# Antibody replacements against a TonB family protein

The target is a TonB family protein from Acidiphilium sp. PM: MHVTQTMRMLGVNGTAFIEFTLAPNGKLLSAQVYRSSGNPLIDRAALDAVRHHRFPPFPGTEDKTFAVPIEIRVGE

The starting antibody Fv, numbered sequentially along each chain: VH: EVKLVESGGGLVKPGGSLKLSCTASGITLSNNRISWVRQIPEKRLEWVASILSLGYIDYPDSVKGRFTISRDNVRNILYLQMSSLRSEDTALYYCARLNQRSYWGQGTLVTVSS VL: DIVMTQAAFSNPVTLGTSASISCRSTKSLDDDDGDIQFYWYLQKPGQSPQLLIYQVSKRASGVPDRFSSSGSGTDFTLRISRVEAEDVGVYYCAQRLQRTDTFGGGTKLEIK

Folding the sequences together gives this model.
């Protein structure tokens, strides 16, 4: 199973593309904005969603890097 | 062991085309950001293309429209198709992963000369 | 366009003493909330570049602790304590604030 699947919050209120790197044990090594939503609050929320996600471990010794759209629904 | 091996460099006339290859082992290219970076001997490094895991692609303005990065996920090979080559494209071309564990090939030399 | 600027040569140093190499960007690299993608590379004569530092201050695997790096915003510094002969080469800073990478022009470490 790939860890490249889109991480989503419910609904659509803004989308940021987040690039992130995982170690084989599932540890998040870095996260940064690849494509901004145009709204820094949405971008921060997308980064926080990746940072708080628990990623499963995967076989091998090499890190993996992904870029995925993260949809953020604000408040409602 | 991770290994990146570039090939396909050579001498080409201005306005010509050339396709570079990078064969990867020990990493899966489709799970990474992989880049082409060039270096004029004893001069600066210049990034010229990247392809990301979901196929997003970026180029600097200096090569946009002339260079095309692509990836064969089955064979684990990265390509750089270069066209409309100019003398300033003369450089050693590296295939590289540029994250916290960087990997660079030894490069393949492209010379654009009449 | 983000331009990374380095002096072409360090101040010459005696073996066993300290050296500093500076890098300046034309735009703040901490303007977004992501992990700051700032790097130092060393290219020894005849070799491909090798990573020394990532995320401003983190040493890459196998890099001795006499290498350190700090900075924020537009100004970054690599420090080498106890310079050794094998440290000779060209040091490049690099960044990825947006979707593009840019490298500094390189600083050649000079030893007296």
């Amino acid at each position: 199973m790939h860890v490249t699947q889109t991480m989503r919050m419910l609904g659509v209120n803004g989308t940021a593309f987040i690039e992130f790197t995982l170690a084989p044990n599932g540890k998040l090594l870095s996260a940064q904005v690849y494509r901004s939503s145009g709204n820094p609050l949405i971008d921060r929320a997308a980064l926080d969603a990746v940072r708080h996600h628990r990623f499963p471990p995967f076989p091998g010794t090499e890190d993996k890097t992904f870029a995925v759209p993260i949809e953020i629904r604000v408040g409602e | 062991e991770v290994k990146l091996v570039e090939s396909g460099g050579g001498l080409v006339k201005p306005g010509g085309s050339l396709k570079l290859s990078c064969t990867a082992s020990g990493i899966t290219l489709s799970n990474n950001r992989i880049s082409w970076v060039r270096q004029i001997p004893e001069k600066r490094l210049e990034w010229v293309a990247s392809i990301l895991s979901l196929g997003y692609i970026d180029y600097p303005d200096s090569v946009k429209g002339r260079f095309t990065i692509s990836r064969d996920n089955v064979r684990n090979i990265l390509y750089l198709q270069m066209s409309s080559l100019r003398s300033e494209d003369t450089a050693l071309y590296y295939c590289a992963r540029l994250n916290q564990r960087s990997y660079w090939g030894q490069g393949t030399l492209v010379t654009v000369s009449s | 366009d983000i331009v990374m600027t380095q002096a072409a040569f360090s101040n010459p140093v005696t073996l066993g003493t300290s050296a500093s190499i500076s890098c300046r960007s034309t735009k703040s690299l901490d303007d977004d909330d992501g992990d700051i993608q700032f790097y130092w590379y060393l290219q020894k004569p005849g070799q491909s570049p090798q990573l020394l530092i990532y995320q401003v201050s983190k040493r890459a695997s196998g890099v001795p602790d006499r290498f350190s790096s700090s900075g924020s915003g537009t100004d970054f510094t690599l420090r080498i304590s106890r310079v050794e002969a094998e440290d000779v080469g060209v040091y490049y800073c690099a960044q990825r604030l947006q979707r593009t990478d840019t490298f500094g022009g390189g600083t050649k470490l000079e030893i007296k």

Binding has not been measured, and every structure and outcome here is a computed prediction.

## Step 1

What happens to affinity when light-chain glutamine 98 is changed to arginine?

Prediction: Affinity rises, and this variant becomes the parent. Gln98 has no steady contact, whereas Arg98 in CDR-L3 grazes target Val33, Tyr34 and Ser36. Light-chain Asp33 trades its bonds to target Arg44 and Arg51 for packing and backbone pairing with Val33, so the benefit may be indirect.

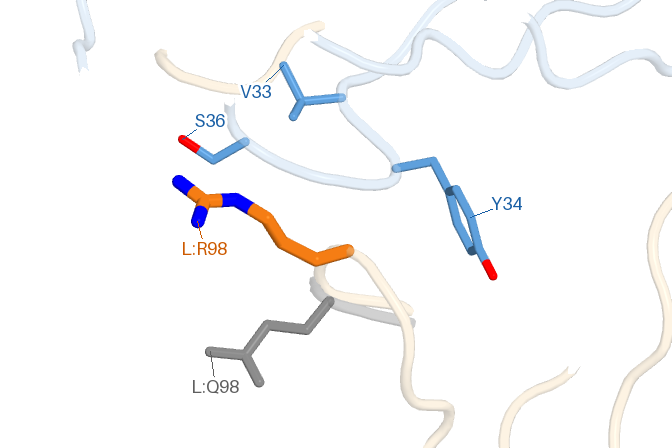
Light-chain glutamine 98 to arginine beside target Val33, Tyr34 and Ser36, with the old side chain gray, the new one orange and target residues blue. Only one of the repeated predictions is pictured each time, with dashes for its possible hydrogen bonds; a bond that most other predictions lack is treated as absent in the text.

## Step 2

Does changing heavy-chain asparagine 31 to glutamine, asparagine 99 to histidine and arginine 101 to threonine tighten or loosen binding?

Prediction: Binding loosens, so the parent stays. Gln31 adds a hydrogen bond to target Lys64, and Thr101 bonds to Asp63 in place of the Thr61 backbone. However, His99 has no steady contact, and light-chain Asp33 releases target Val33, which may outweigh the gains.

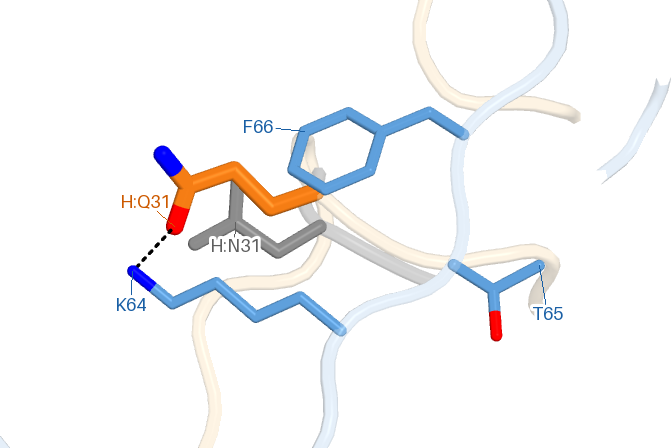
Heavy-chain asparagine 31 to glutamine, with target Lys64, Thr65 and Phe66.

## Step 3

Do heavy-chain glycine 26 to arginine, asparagine 31 to arginine and arginine 101 to histidine favour or disfavour binding?

Prediction: They disfavour it and are dropped. Arg26 finds no steady partner, and His101 bonds to target Asp63 instead of Thr61. Arg31 keeps its backbone bond to target Thr65 but brings positive charge near Lys64, a plausible cost. Heavy-chain Ser53 also loses target Phe66 and Ala67.

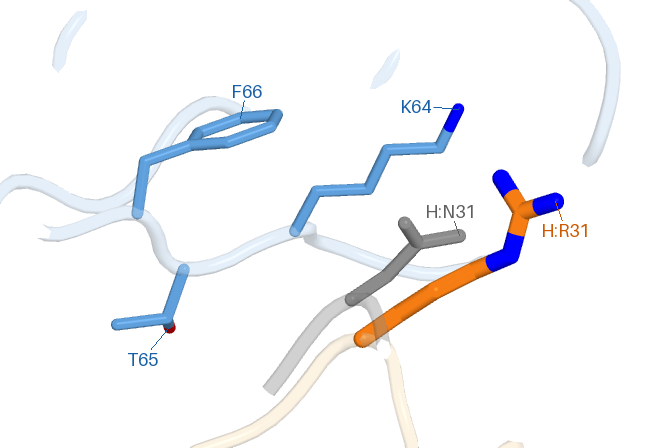
Heavy-chain asparagine 31 to arginine, with target Lys64, Thr65 and Phe66.

## Step 4

How is recognition affected by heavy-chain leucine 54 to proline and glutamine 100 to arginine, with light-chain valine 56 to isoleucine?

Prediction: Recognition improves, and all three carry forward. In CDR-H3, Gln100 only brushes the target, while the longer, charged Arg100 packs against target Leu29 and forms a salt bridge with Asp63. Pro54 gives up packing on target Val68, but heavy-chain Leu52 gains Glu19, Thr65 and Phe66. Ile56 makes no steady contact. The credit cannot be divided among them.

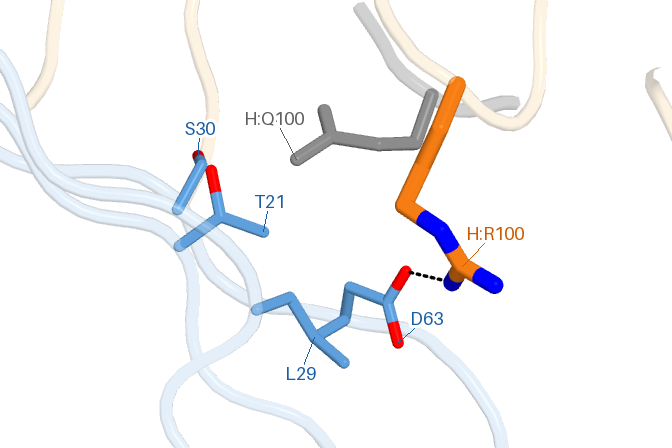
Heavy-chain glutamine 100 to arginine, with target Thr21, Leu29, Ser30 and Asp63.

## Step 5

Heavy-chain leucine 52 to serine and arginine 97 to lysine, with light-chain aspartate 35 to methionine: good idea or bad for binding?

Prediction: Bad; binding drops sharply, and the parent stays. Small, polar Ser52 loses all of leucine's packing, including that on target Tyr34, Phe66 and Ala67. Lys97 loses the salt bridge to target Glu62, and neutral Met35 the one to Arg51. Any of these could contribute.

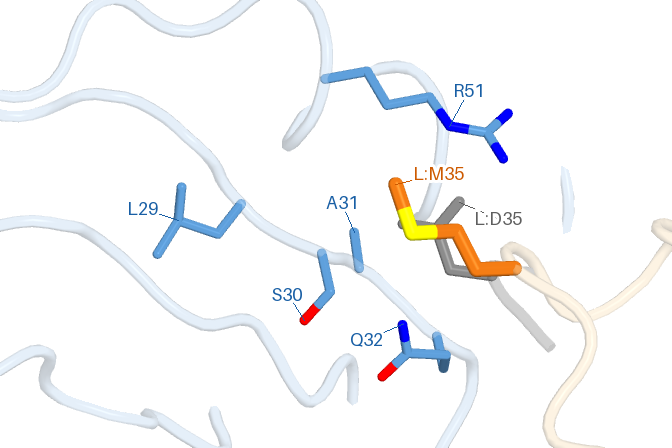
Light-chain aspartate 35 to methionine, with target Ser30, Ala31 and Arg51.

## Step 6

What happens to affinity with heavy-chain glycine 55 to alanine and light-chain aspartate 101 to serine?

Prediction: Affinity rises, making this the new parent. Neither position contacts the target steadily before or after, so direct contacts do not explain it. The loops may settle differently: heavy-chain Thr28 gains a hydrogen bond to target Glu62, heavy-chain Tyr56 one to the Ala67 backbone, and light-chain Asp32 a salt bridge to Arg44. Heavy-chain Arg33 and Leu52 release target Glu19.

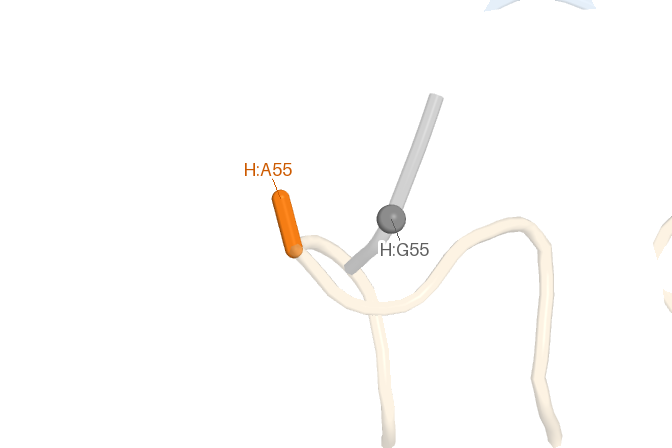
Heavy-chain glycine 55 to alanine, with no target residue close enough to draw.

## Step 7

Is binding tighter or looser with heavy-chain threonine 28 to asparagine and tyrosine 56 to methionine, plus light-chain arginine 99 to tryptophan?

Prediction: Looser, so the parent stays. Met56 still packs on target Phe17, Tyr34 and Ala67 but loses the hydrogen bond to Ala67. Asn28 keeps only its backbone bond to target Glu62. Trp99 retains packing on target Tyr34 and removes a like charge near Arg35, apparently without enough benefit.

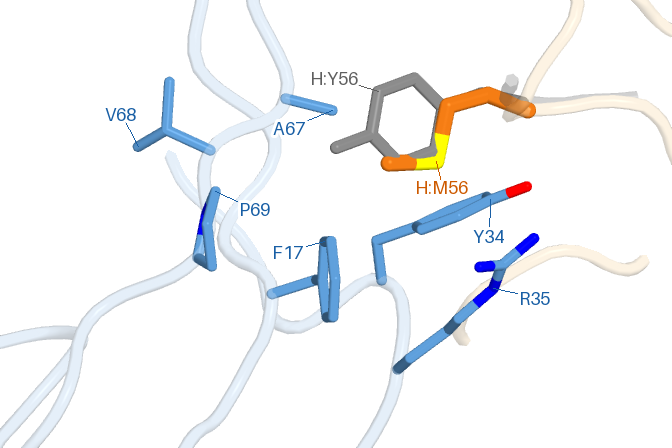
Heavy-chain tyrosine 56 to methionine, with target Phe17, Tyr34 and Ala67.

## Step 8

Does light-chain arginine 96 to asparagine favour or disfavour binding?

Prediction: It disfavours binding, so Arg96 stays. Arginine forms a salt bridge from CDR-L3 to target Glu19, while short, neutral asparagine merely brushes Gln32. Heavy-chain Arg33 takes up a bridge to target Glu19 but seems an inadequate substitute.

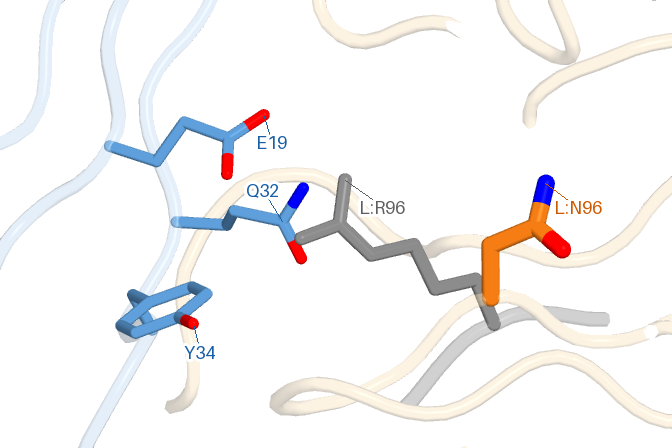
Light-chain arginine 96 to asparagine, with target Glu19, Gln32 and Tyr34.

## Step 9

How do heavy-chain leucine 52 to isoleucine and tyrosine 56 to histidine affect recognition?

Prediction: Recognition suffers, and both are dropped. His56 keeps tyrosine's packing partners and its hydrogen bond to target Ala67. Ile52 loses target Thr65 but gains Glu19 and Tyr34. These contacts do not explain the decline; the smaller ring or different branching may fit less snugly.

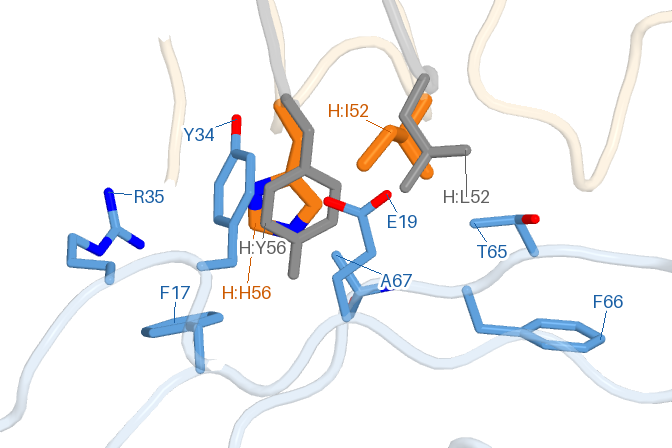
Heavy-chain tyrosine 56 to histidine and leucine 52 to isoleucine, with target Phe17, Tyr34, Thr65, Phe66 and Ala67.

## Step 10

Is heavy-chain threonine 28 to valine good or bad for binding?

Prediction: Neither; binding holds steady, and the parent stays. Valine has a similar shape but no hydroxyl, so the side-chain hydrogen bond to target Glu62 goes while the backbone bond remains. The hydroxyl appears to add little.

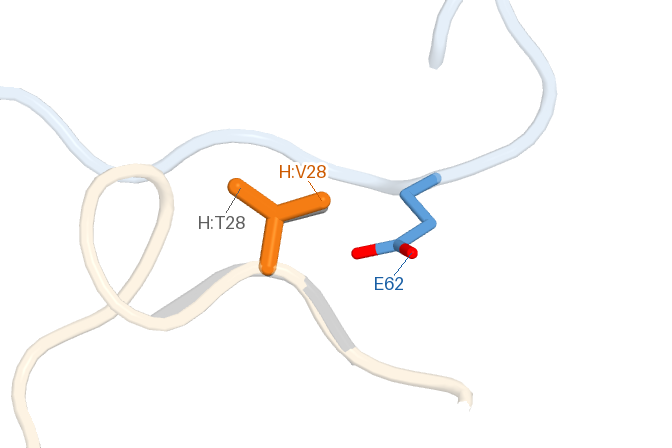
Heavy-chain threonine 28 to valine, with target Glu62.

## Step 11

What happens to affinity with heavy-chain threonine 28 to leucine and leucine 52 to valine, plus light-chain aspartate 33 to asparagine?

Prediction: Affinity falls steeply, and none is kept. The shorter Val52 only skims the target where leucine packs on Thr65, Phe66 and Ala67. Asn33 abandons target Val33 for a backbone bond to Arg51. Leu28 keeps just the backbone bond to target Glu62, a pattern tolerated with valine, so the other two replacements are likelier causes.

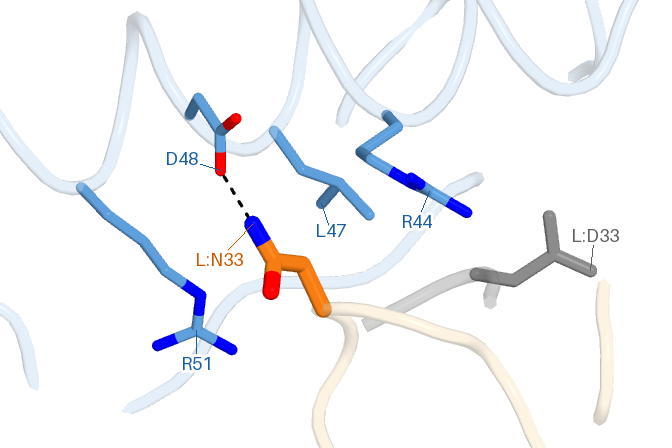
Light-chain aspartate 33 to asparagine near target Arg44, Leu47 and Arg51, with the parent laid onto the new pose.

## Step 12

Does changing heavy-chain asparagine 31 to isoleucine and leucine 52 to lysine tighten or loosen binding?

Prediction: It loosens binding greatly, and the parent stays. The variant cannot be placed reliably on the target, so its contacts are unknown. In the parent, both positions lie against the target's Lys64 to Ala67 strand, where a charged lysine may be a poor stand-in for leucine.

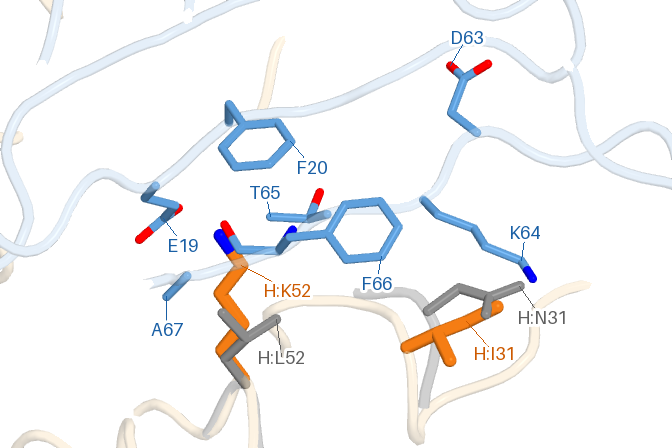
Heavy-chain asparagine 31 to isoleucine and leucine 52 to lysine, laid onto the parent's pose beside target Lys64, Thr65, Phe66 and Ala67.

## Step 13

Do light-chain aspartate 35 to methionine and arginine 99 to tyrosine favour or disfavour binding?

Prediction: They strongly disfavour it and are dropped. Tyr99 preserves packing on target Tyr34. Met35 still packs on target Ser30 but loses the Ala31 hydrogen bonds and the Arg51 salt bridge. Light-chain Asp32 and Asp33 also release target Arg44 and Val33, suggesting that CDR-L1 loses its anchor.

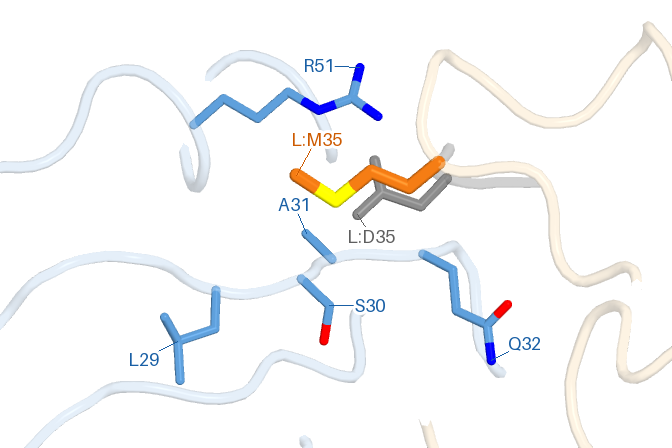
Light-chain aspartate 35 to methionine, with target Ser30, Ala31 and Arg51.

## Step 14

How does light-chain aspartate 35 to tyrosine affect recognition?

Prediction: Recognition suffers, so Asp35 stays. The ring packs on target Leu29, Ser30 and Arg51, but the Ala31 hydrogen bonds and the salt bridge disappear, and light-chain Asp33 leaves target Val33. This lone replacement suggests that extra packing cannot make up for the small acid's polar bonds.

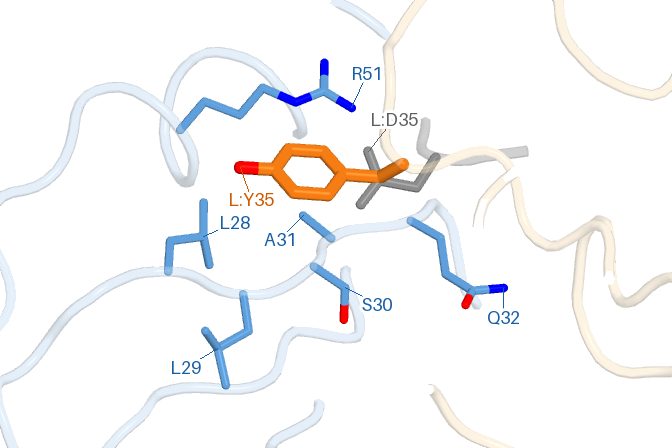
Light-chain aspartate 35 to tyrosine, with target Leu29, Ser30, Ala31 and Arg51.

## Step 15

Heavy-chain threonine 28 to asparagine and tyrosine 56 to phenylalanine, with light-chain aspartate 35 to lysine: good or bad for binding?

Prediction: Bad; binding drops, and the parent stays. Asn28 keeps both bonds to target Glu62. Phe56 keeps its packing but, lacking a hydroxyl, loses the bond to target Ala67. Lys35 loses target Ser30 and Ala31 and rests against Arg51, putting a positive side chain where an acid seems preferred.

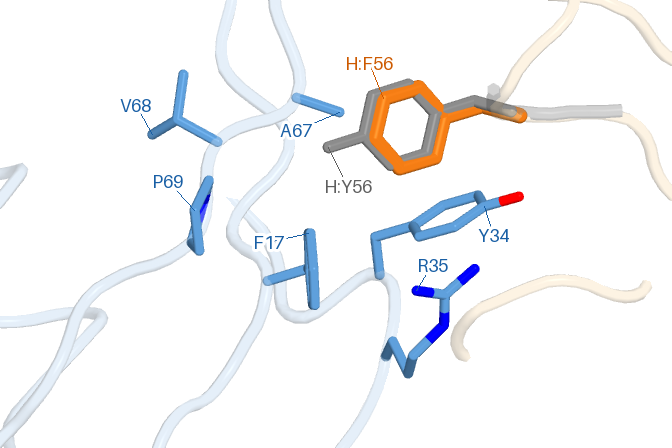
Heavy-chain tyrosine 56 to phenylalanine, with target Phe17, Tyr34 and Ala67.

## Step 16

What happens to affinity with heavy-chain asparagine 32 to arginine, plus light-chain aspartate 33 to glutamate and arginine 96 to leucine?

Prediction: Affinity falls sharply, and none is kept. Arg32 reaches the backbone of target Glu62 and Asp63, while heavy-chain Thr28 loses its bonds to Glu62. Glu33 keeps its hold on target Val33. Leu96 forfeits the salt bridge to target Glu19, which probably contributes, as step 8 suggests.

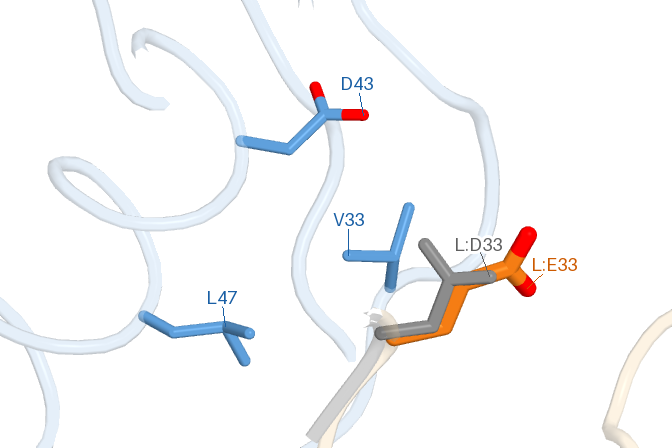
Light-chain aspartate 33 to glutamate, with target Val33, Asp43 and Leu47.

## What this target wants

The best design comes from step 6 and is predicted to bind far better than the start, with a confidently modelled interface. It carries heavy-chain Pro54, Ala55 and Arg100 and light-chain Ile56, Arg98 and Ser101.

Its sequence: VH: EVKLVESGGGLVKPGGSLKLSCTASGITLSNNRISWVRQIPEKRLEWVASILSPAYIDYPDSVKGRFTISRDNVRNILYLQMSSLRSEDTALYYCARLNRRSYWGQGTLVTVSS VL: DIVMTQAAFSNPVTLGTSASISCRSTKSLDDDDGDIQFYWYLQKPGQSPQLLIYQISKRASGVPDRFSSSGSGTDFTLRISRVEAEDVGVYYCAQRLRRTSTFGGGTKLEIK

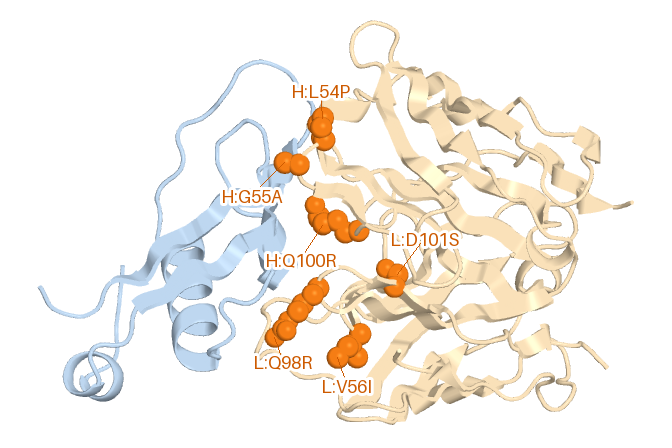
The final complex, with the target pale blue, the binder pale orange and side chains that differ from the start as orange spheres.

On the light chain, the predictions favour a small acid at 35, bonding to target Ala31 and Arg51, and arginine at 96, paired with target Glu19. Single replacements support both, as well as arginine at 98 beside target Val33. Light-chain Asp32 and Asp33 extend the grip to target Arg44 and Val33.

On the heavy chain, they favour hydrophobic leucine at 52 against target Thr65, Phe66 and Ala67, and tyrosine at 56, whose ring packs on target Phe17 and Tyr34 while its hydroxyl reaches Ala67. Asparagine at 31 pairs with the target's Thr65 backbone. These preferences are less certain, because those positions change only in combinations. Position 28 accepts threonine or valine.

The predictions argue against neutral or positive side chains at light-chain 35, losing the charge at light-chain 96, and shrinking or charging heavy-chain 52. Positions without target contacts remain worth exploring, since replacements there can improve predicted binding.